Designing a nanobody against an acyl carrier protein

Our target is an acyl carrier protein from Acidobacteriota, possibly a single domain of it, and our binder is a nanobody.

Target sequence: MEFSSAVEIGKIPELVQEFFQHVLYGEEPVFISDEATIWDVSMSTTEELIKRCSEYYGTTISLEDFNQPLWQLLRQLNNKRGGI

Starting nanobody: QVQLVETGGGLVQAGGSLRLSCATSGFLSDLDNLGWYRQAPGKERELVASILRFGPIKYADSVKGRFTISRDNAKNTISLEMNSLKPDDTAVYYCNIRIRGEPPEENWGQGTQVTVSS

Modelled complex:
Amino acid sequence: MEFSSAVEIGKIPELVQEFFQHVLYGEEPVFISDEATIWDVSMSTTEELIKRCSEYYGTTISLEDFNQPLWQLLRQLNNKRGGI
Amino acid sequence: QVQLVETGGGLVQAGGSLRLSCATSGFLSDLDNLGWYRQAPGKERELVASILRFGPIKYADSVKGRFTISRDNAKNTISLEMNSLKPDDTAVYYCNIRIRGEPPEENWGQGTQVTVSS
Repeated sequence: MEFSSAVEIGKIPELVQEFFQHVLYGEEPVFISDEATIWDVSMSTTEELIKRCSEYYGTTISLEDFNQPLWQLLRQLNNKRGGI
Repeated sequence: QVQLVETGGGLVQAGGSLRLSCATSGFLSDLDNLGWYRQAPGKERELVASILRFGPIKYADSVKGRFTISRDNAKNTISLEMNSLKPDDTAVYYCNIRIRGEPPEENWGQGTQVTVSS
């Protein structure tokens, strides 16, 4: 049995807070592991998540992008937004 | 593949109440993500209420304070108690469950119709 880790997600608390505020419209979960994906923290539809990411970050995100670990998705969103 | 059966819908006057129930073919546990959705004619299906694994509950703004999502793991059921119903709540209601945070399934049941007359 392996324990869940939160090393990578713990390095980006500002990105987590920003994402929950603007895409998930809610409070941060108490715990997010490095293995967690968006699907662990939201029951929103894929279409709604794509729309919210486009509106806030100005970038197109695919279903495949959402299936990666949340910490990787958040770094991707932060890196891809157009210098704003 | 989980089978989902929604019941409890019907015709109700504005201000009334309904309790929807969702029976699942699998065992529910605290590790499951659970949601109730609705789809009105000509609109996209929208999330109404959810219980995430380990307990966090969230509601759409349009239903906060009026709807309550709950689960009974022993009975393998998920419920949506709807109070103070408005005509805008008229829709087909669907439940869904996600094991281990998998992407949304396209396996939806038939849903249960809720019609709120003014």

At the site, the target's helical Trp39, Asp40 and Val41 lead into a loop running from Ser42 through Met43 to Thr45. The nanobody meets this stretch with all three CDR loops and some framework, and its Arg53 forms a salt bridge with Asp40. Numbering is sequential along each chain, with no antibody scheme. Every structure and outcome here comes from computer prediction, with nothing measured in an assay. Each trial modifies the running best, initially the starting design.

Trial 1. We begin with K58M in CDR2, where the binder's lysine only grazes the target's Gly26. Predicted affinity is about the same. Methionine brushes Tyr25 and Gly26, so the positive charge seems dispensable, and a greasy replacement adds little. We keep the lysine.

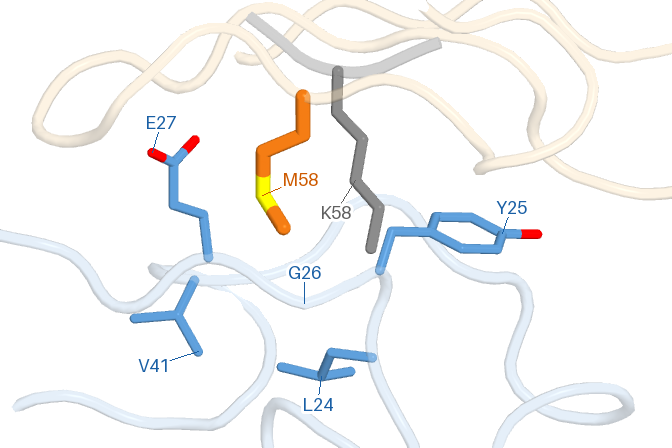
K58M near the target's Tyr25 and Gly26, with the old side chain gray, the new one orange and target residues blue. The close-ups each come from a single predicted structure, whose polar contacts are dashed; a bond that most other predictions lack is treated as absent in the text.

Trial 2. Next comes N33F + R98W + P103V. Asn33 in CDR1 hydrogen-bonds to the backbone of the target's Trp39 and rests against its Met43. In CDR3, Arg98 also meets Met43, and Pro103 lies against Trp39. The variant is predicted to bind far more weakly, and no reliable pose emerges. Aromatics replacing polar residues may crowd Met43, but we cannot separate the changes.

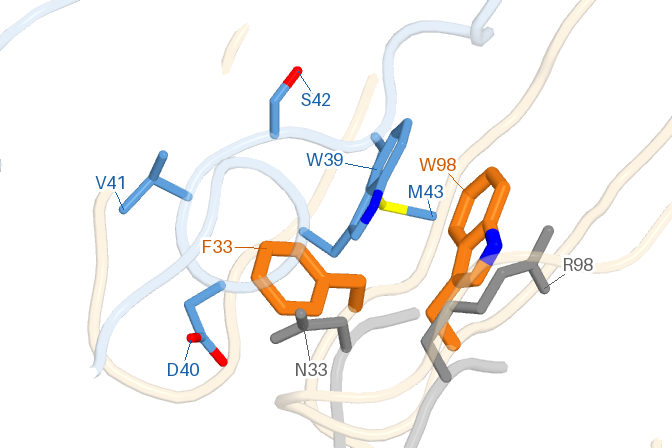
N33F and R98W beside target residues Trp39 to Met43.

Trial 3. L34V shortens a CDR1 leucine that has only slight contact with the target's Met43. The calculation shows no real preference. Valine touches Met43 just as lightly, suggesting that either hydrophobic residue serves. Leucine stays.

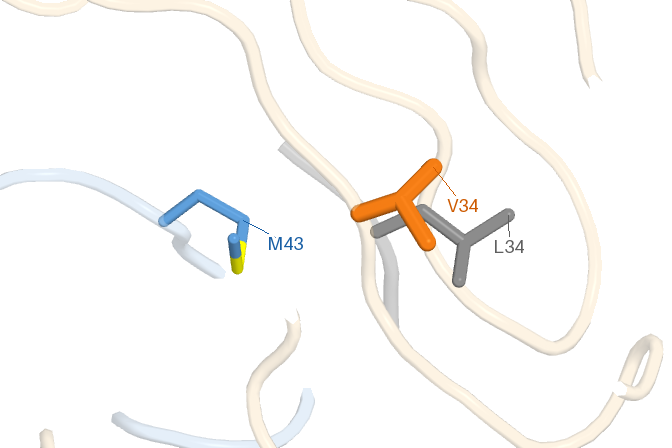
L34V with the target's Met43.

Trial 4. Now take G35S + P103L + P104T. The binder's Gly35 skims the target's Met43, while both prolines sit against Trp39. This combination is disfavored by the calculation, which cannot place the binder with confidence. Removing adjacent prolines could loosen CDR3, or serine could intrude near Met43.

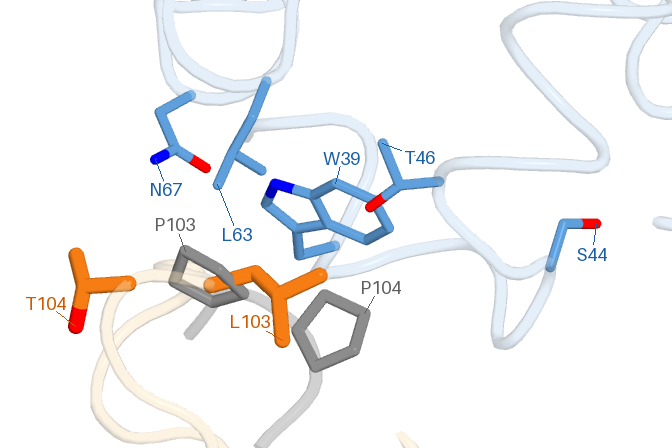
P103L and P104T near the target's Trp39, Thr46 and Asn67.

Trial 5. In G35N + L52P + E102R, Gly35 changes together with Leu52, which covers the target's Val41 and Ser42, and Glu102, which grazes Trp39. Predicted affinity is much lower, and the pose is uncertain. Proline might distort CDR2, though the added bulk at 35 and the charge reversal at 102 are also suspects.

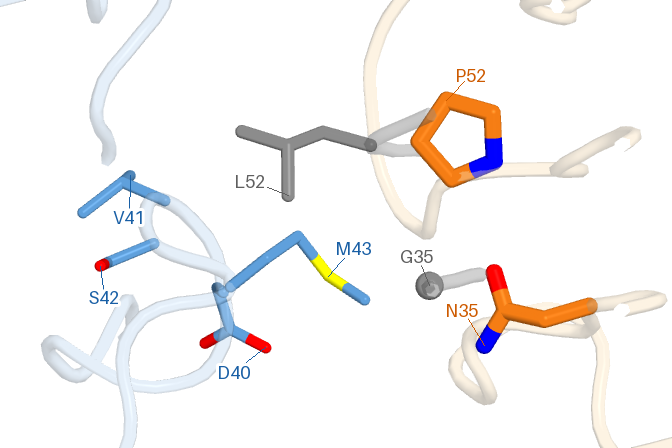
G35N and L52P beside target residues Asp40 to Met43.

Trial 6. G35L alone puts a branched side chain on the binder glycine at the edge of the target's Met43. It is predicted to bind worse, with no dependable pose. Serine, asparagine and leucine here have all appeared in disfavored designs, so glycine may be leaving room that Met43 needs.

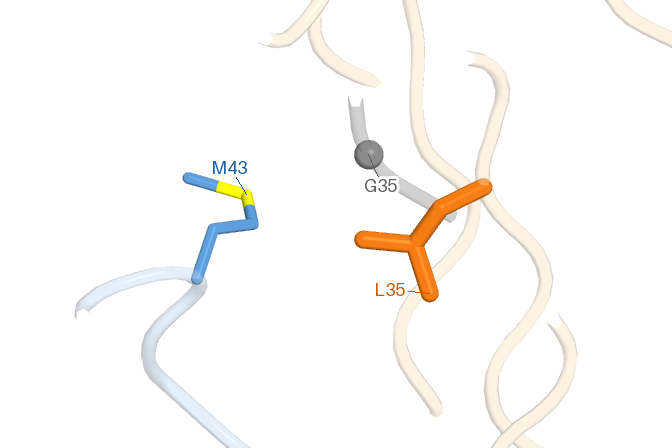
G35L next to the target's Met43.

Trial 7. L28T + N33Q + F54G lengthens the binder's Asn33, partner to the target's Trp39 backbone and Met43, and replaces two residues without steady target contact. The calculation strongly disfavors it and settles on no clear pose. Leu28 and Phe54 might support their loops, but the contacts cannot tell us which change matters.

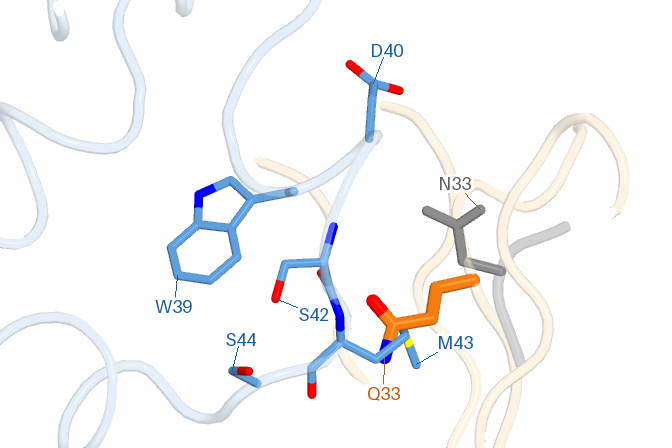
N33Q, laid onto the earlier design's pose, near the target's Trp39 and Met43.

Trial 8. P103R replaces a CDR3 proline lying against the target's Trp39. Predicted affinity is essentially unchanged. Arginine reaches the target's Asn67 instead, apparently trading one contact for another of similar worth. The starting design remains the running best.

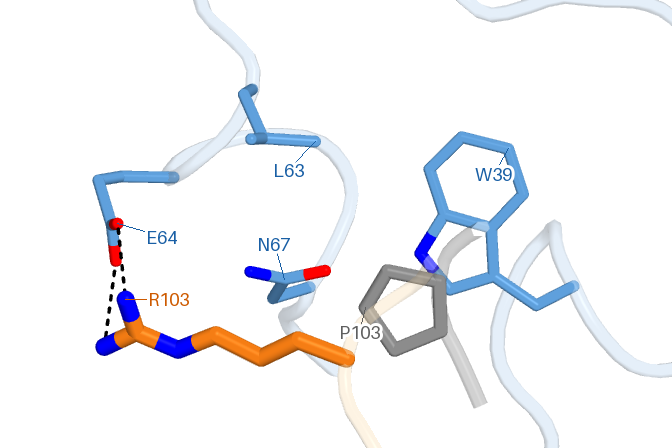
P103R with the target's Trp39 and Asn67.

Trial 9. With R98L, we alter only the CDR3 arginine that leans on the target's Met43. The design is predicted to bind more weakly, and its placement is unreliable. Since the tryptophan variant also fared poorly, hydrophobicity seems insufficient here; arginine's reach and polar tip may both matter.

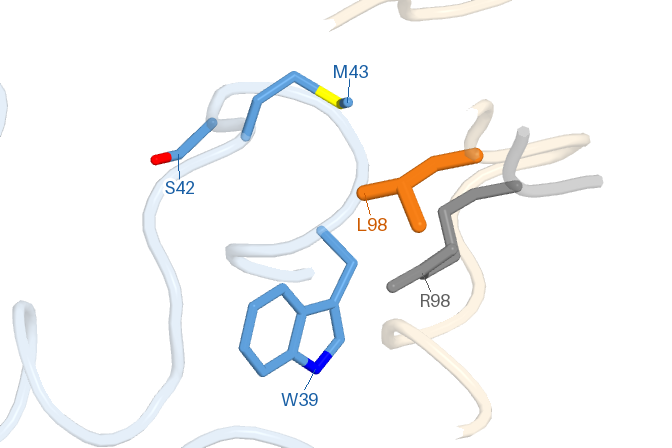
R98L beside the target's Trp39, Ser42 and Met43.

Trial 10. E102L removes the charge from a CDR3 glutamate that scarcely reaches the target's Trp39. Predicted affinity is far lower, without a trustworthy pose. So faint a contact does not explain this. Glutamate may help organize the loop, which would also fit the result with arginine in trial 5.

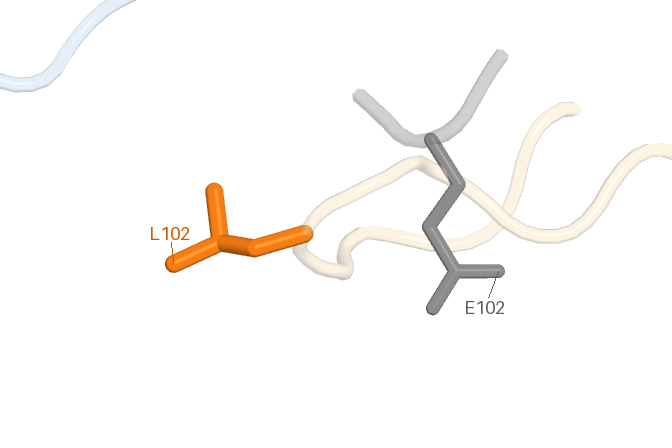
E102L, laid onto the earlier design's pose, with no target residue close enough to draw.

Trial 11. Consider S50N + L52M + R98G. The binder's Ser50 and Arg98 flank the target's Met43, and Leu52 lies over Val41 and Ser42. The variant is predicted to bind worse, and the model finds no convincing arrangement. Losing arginine could suffice, given trial 9, though the CDR2 changes may contribute.

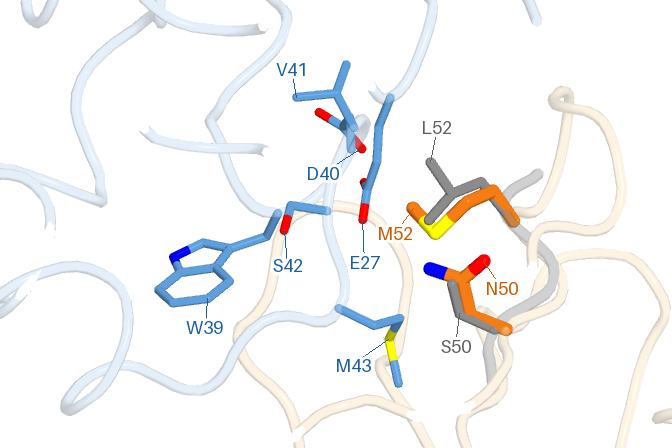
S50N and L52M near the target's Val41, Ser42 and Met43.

Trial 12. P103L, on its own, replaces the binder's proline against the target's Trp39. It is favored by the calculation and becomes the running best. Leucine contacts the target's Asn67, as arginine did, but its compact nonpolar shape may fit better. The setback in trial 4 therefore probably involved the accompanying changes.

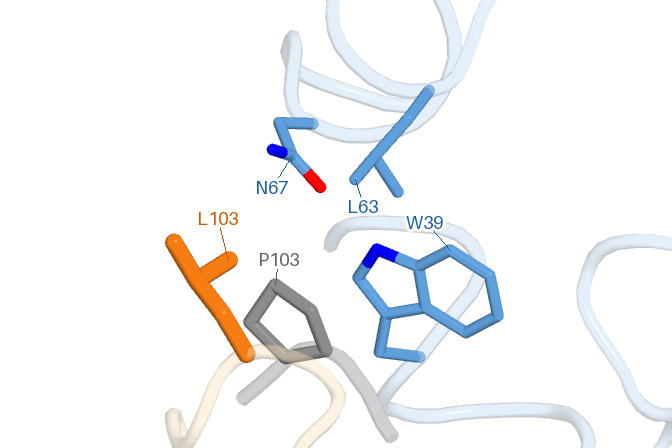
P103L with the target's Trp39, Leu63 and Asn67.

Trial 13. We turn to K58N + G101Y + L103A. In the running best, Lys58 hydrogen-bonds to the backbone of the target's Leu24, the backbone of Gly101 bonds to Asp40, and Leu103 meets Asn67. Predicted affinity is lower. Asn58 only brushes Gly26 and Glu27, Tyr101 rests on Asp40 without the hydrogen bond, and Ala103 hardly reaches Trp39 or Asn67. The binder's Arg98 also loses a bond to the Trp39 backbone. These losses probably add up.

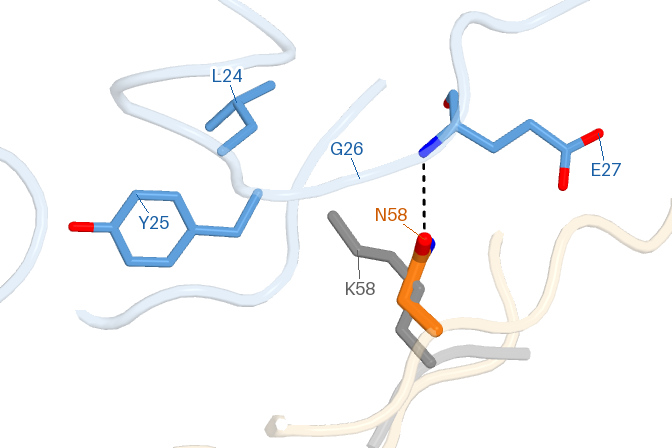
K58N beside target residues Leu24 to Glu27.

Trial 14. D32N + L103N + P104I changes the binder's Asp32, which has no steady target contact, along with Leu103 on the target's Asn67 and Pro104 on Trp39. This is predicted to bind more weakly. Asn103 now touches Trp39 and hydrogen-bonds to the target's Thr46, but neither Asn32 nor Ile104 holds a contact, and Gly101 loses its bond to Asp40. The new hydrogen bond apparently cannot repay what CDR3 gives up.

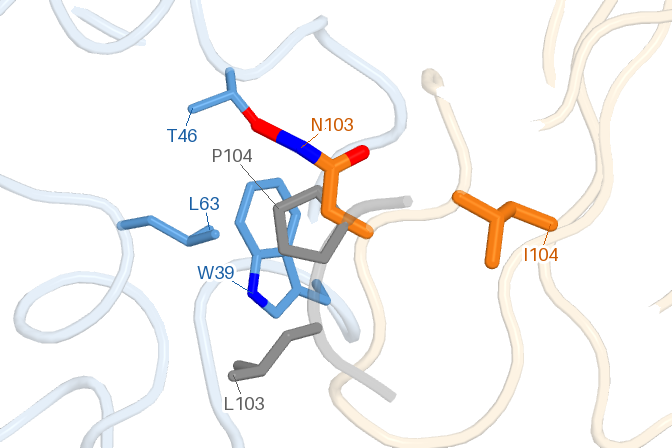
L103N and P104I, with the old binder laid onto the new pose, near the target's Trp39 and Thr46.

Trial 15. L52F enlarges the CDR2 leucine on the target's Val41 and Ser42. The calculation disfavors it. Phenylalanine keeps those contacts and adds Met43, and the binder's Glu44 moves away from a like charge, the target's Glu47. Yet Arg98 loses its bond to the Trp39 backbone. The ring may nudge its neighbors out of place, so more contact need not mean a better fit.

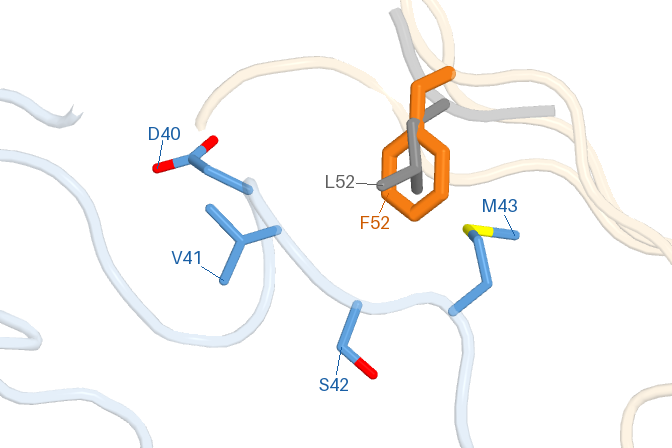
L52F against the target's Val41, Ser42 and Met43.

Trial 16. N33R replaces the CDR1 asparagine that bonds to the target's Trp39 backbone and touches Met43. Predicted affinity is lower. Arginine lies against Trp39 and Met43 and bonds to the backbone of Ser42, Met43 and Ser44, but the pose shifts. The binder's Tyr37 loses its Met43 backbone bond and its Thr45 contact, while its Asp32 approaches the similarly charged Asp40. These costs seem to outweigh extra Leu52 contacts and the separation of Glu44 from the target's Glu47.

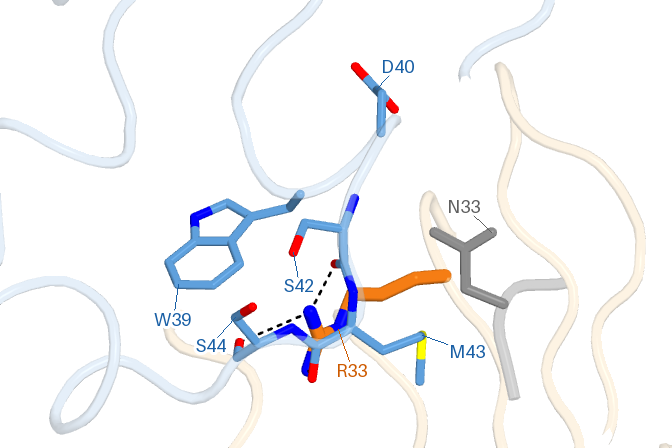
N33R near the target's Trp39 and Ser42 to Ser44.

Trial 17. In N33Q + P56I + K58E, we revisit the binder's Asn33, on the target's Trp39 and Met43, and Lys58, bonded to the Leu24 backbone; Pro56 has no steady contact. The design is predicted to bind far more tightly and becomes the running best. Gln33 preserves asparagine's contacts, and Ile56 settles on the target's Gly26 and Pro29. Glu58 lies against Tyr25 and Ser42, hydrogen-bonding to Ser42 and the Met43 backbone. As the pose shifts, the binder's Leu47 gains a backbone bond to Glu48 and its Leu52 reaches Met43, although its Glu46 nears Glu48 and Gly101 releases Asp40. The broader CDR2 surface is a plausible explanation, but no change is isolated, and N33Q also appeared in the strongly disfavored trial 7.

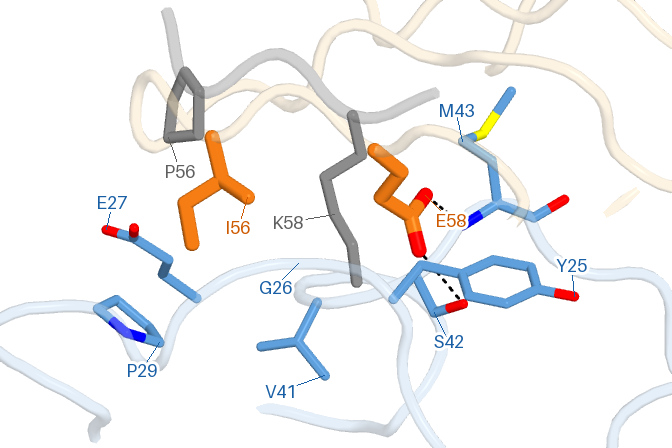
P56I and K58E near the target's Tyr25, Gly26, Pro29, Ser42 and Met43.

That design is the overall best. It carries N33Q + P56I + K58E + P103L, has a confidently modelled interface, and is predicted to bind far better than the start.

Final nanobody: QVQLVETGGGLVQAGGSLRLSCATSGFLSDLDQLGWYRQAPGKERELVASILRFGIIEYADSVKGRFTISRDNAKNTISLEMNSLKPDDTAVYYCNIRIRGELPEENWGQGTQVTVSS

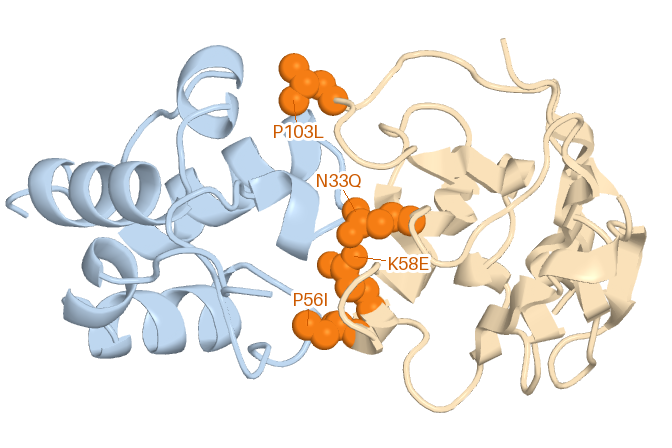
The final complex, with the target pale blue, the binder pale orange and side chains that differ from the start as orange spheres.

So what does this target want? The predictions favor a close fit around its Met43, supplied by the binder's Leu47, Ser50, Leu52 and Arg98, with glycine leaving space at 35. They also favor polar partners for its exposed backbone: an amide at binder position 33 and arginine at 98 for Trp39, and Tyr37 and Glu58 for Met43. Arg53 pairs with the target's Asp40 throughout the comparison of start and finish, though it is never varied.

At the edges, the favored design places Leu103 on the target's Asn67, Pro104 on Trp39 and Ile56 on Gly26 and Pro29. The evidence for Gln33, Ile56 and Glu58 supports them only as a set.

The predictions argue against bulk at binder position 35, arginine at 33, phenylalanine at 52, and leucine in place of Arg98 or Glu102. Above all, they favor extending the interface while keeping its hold on the target's Trp39 and Met43.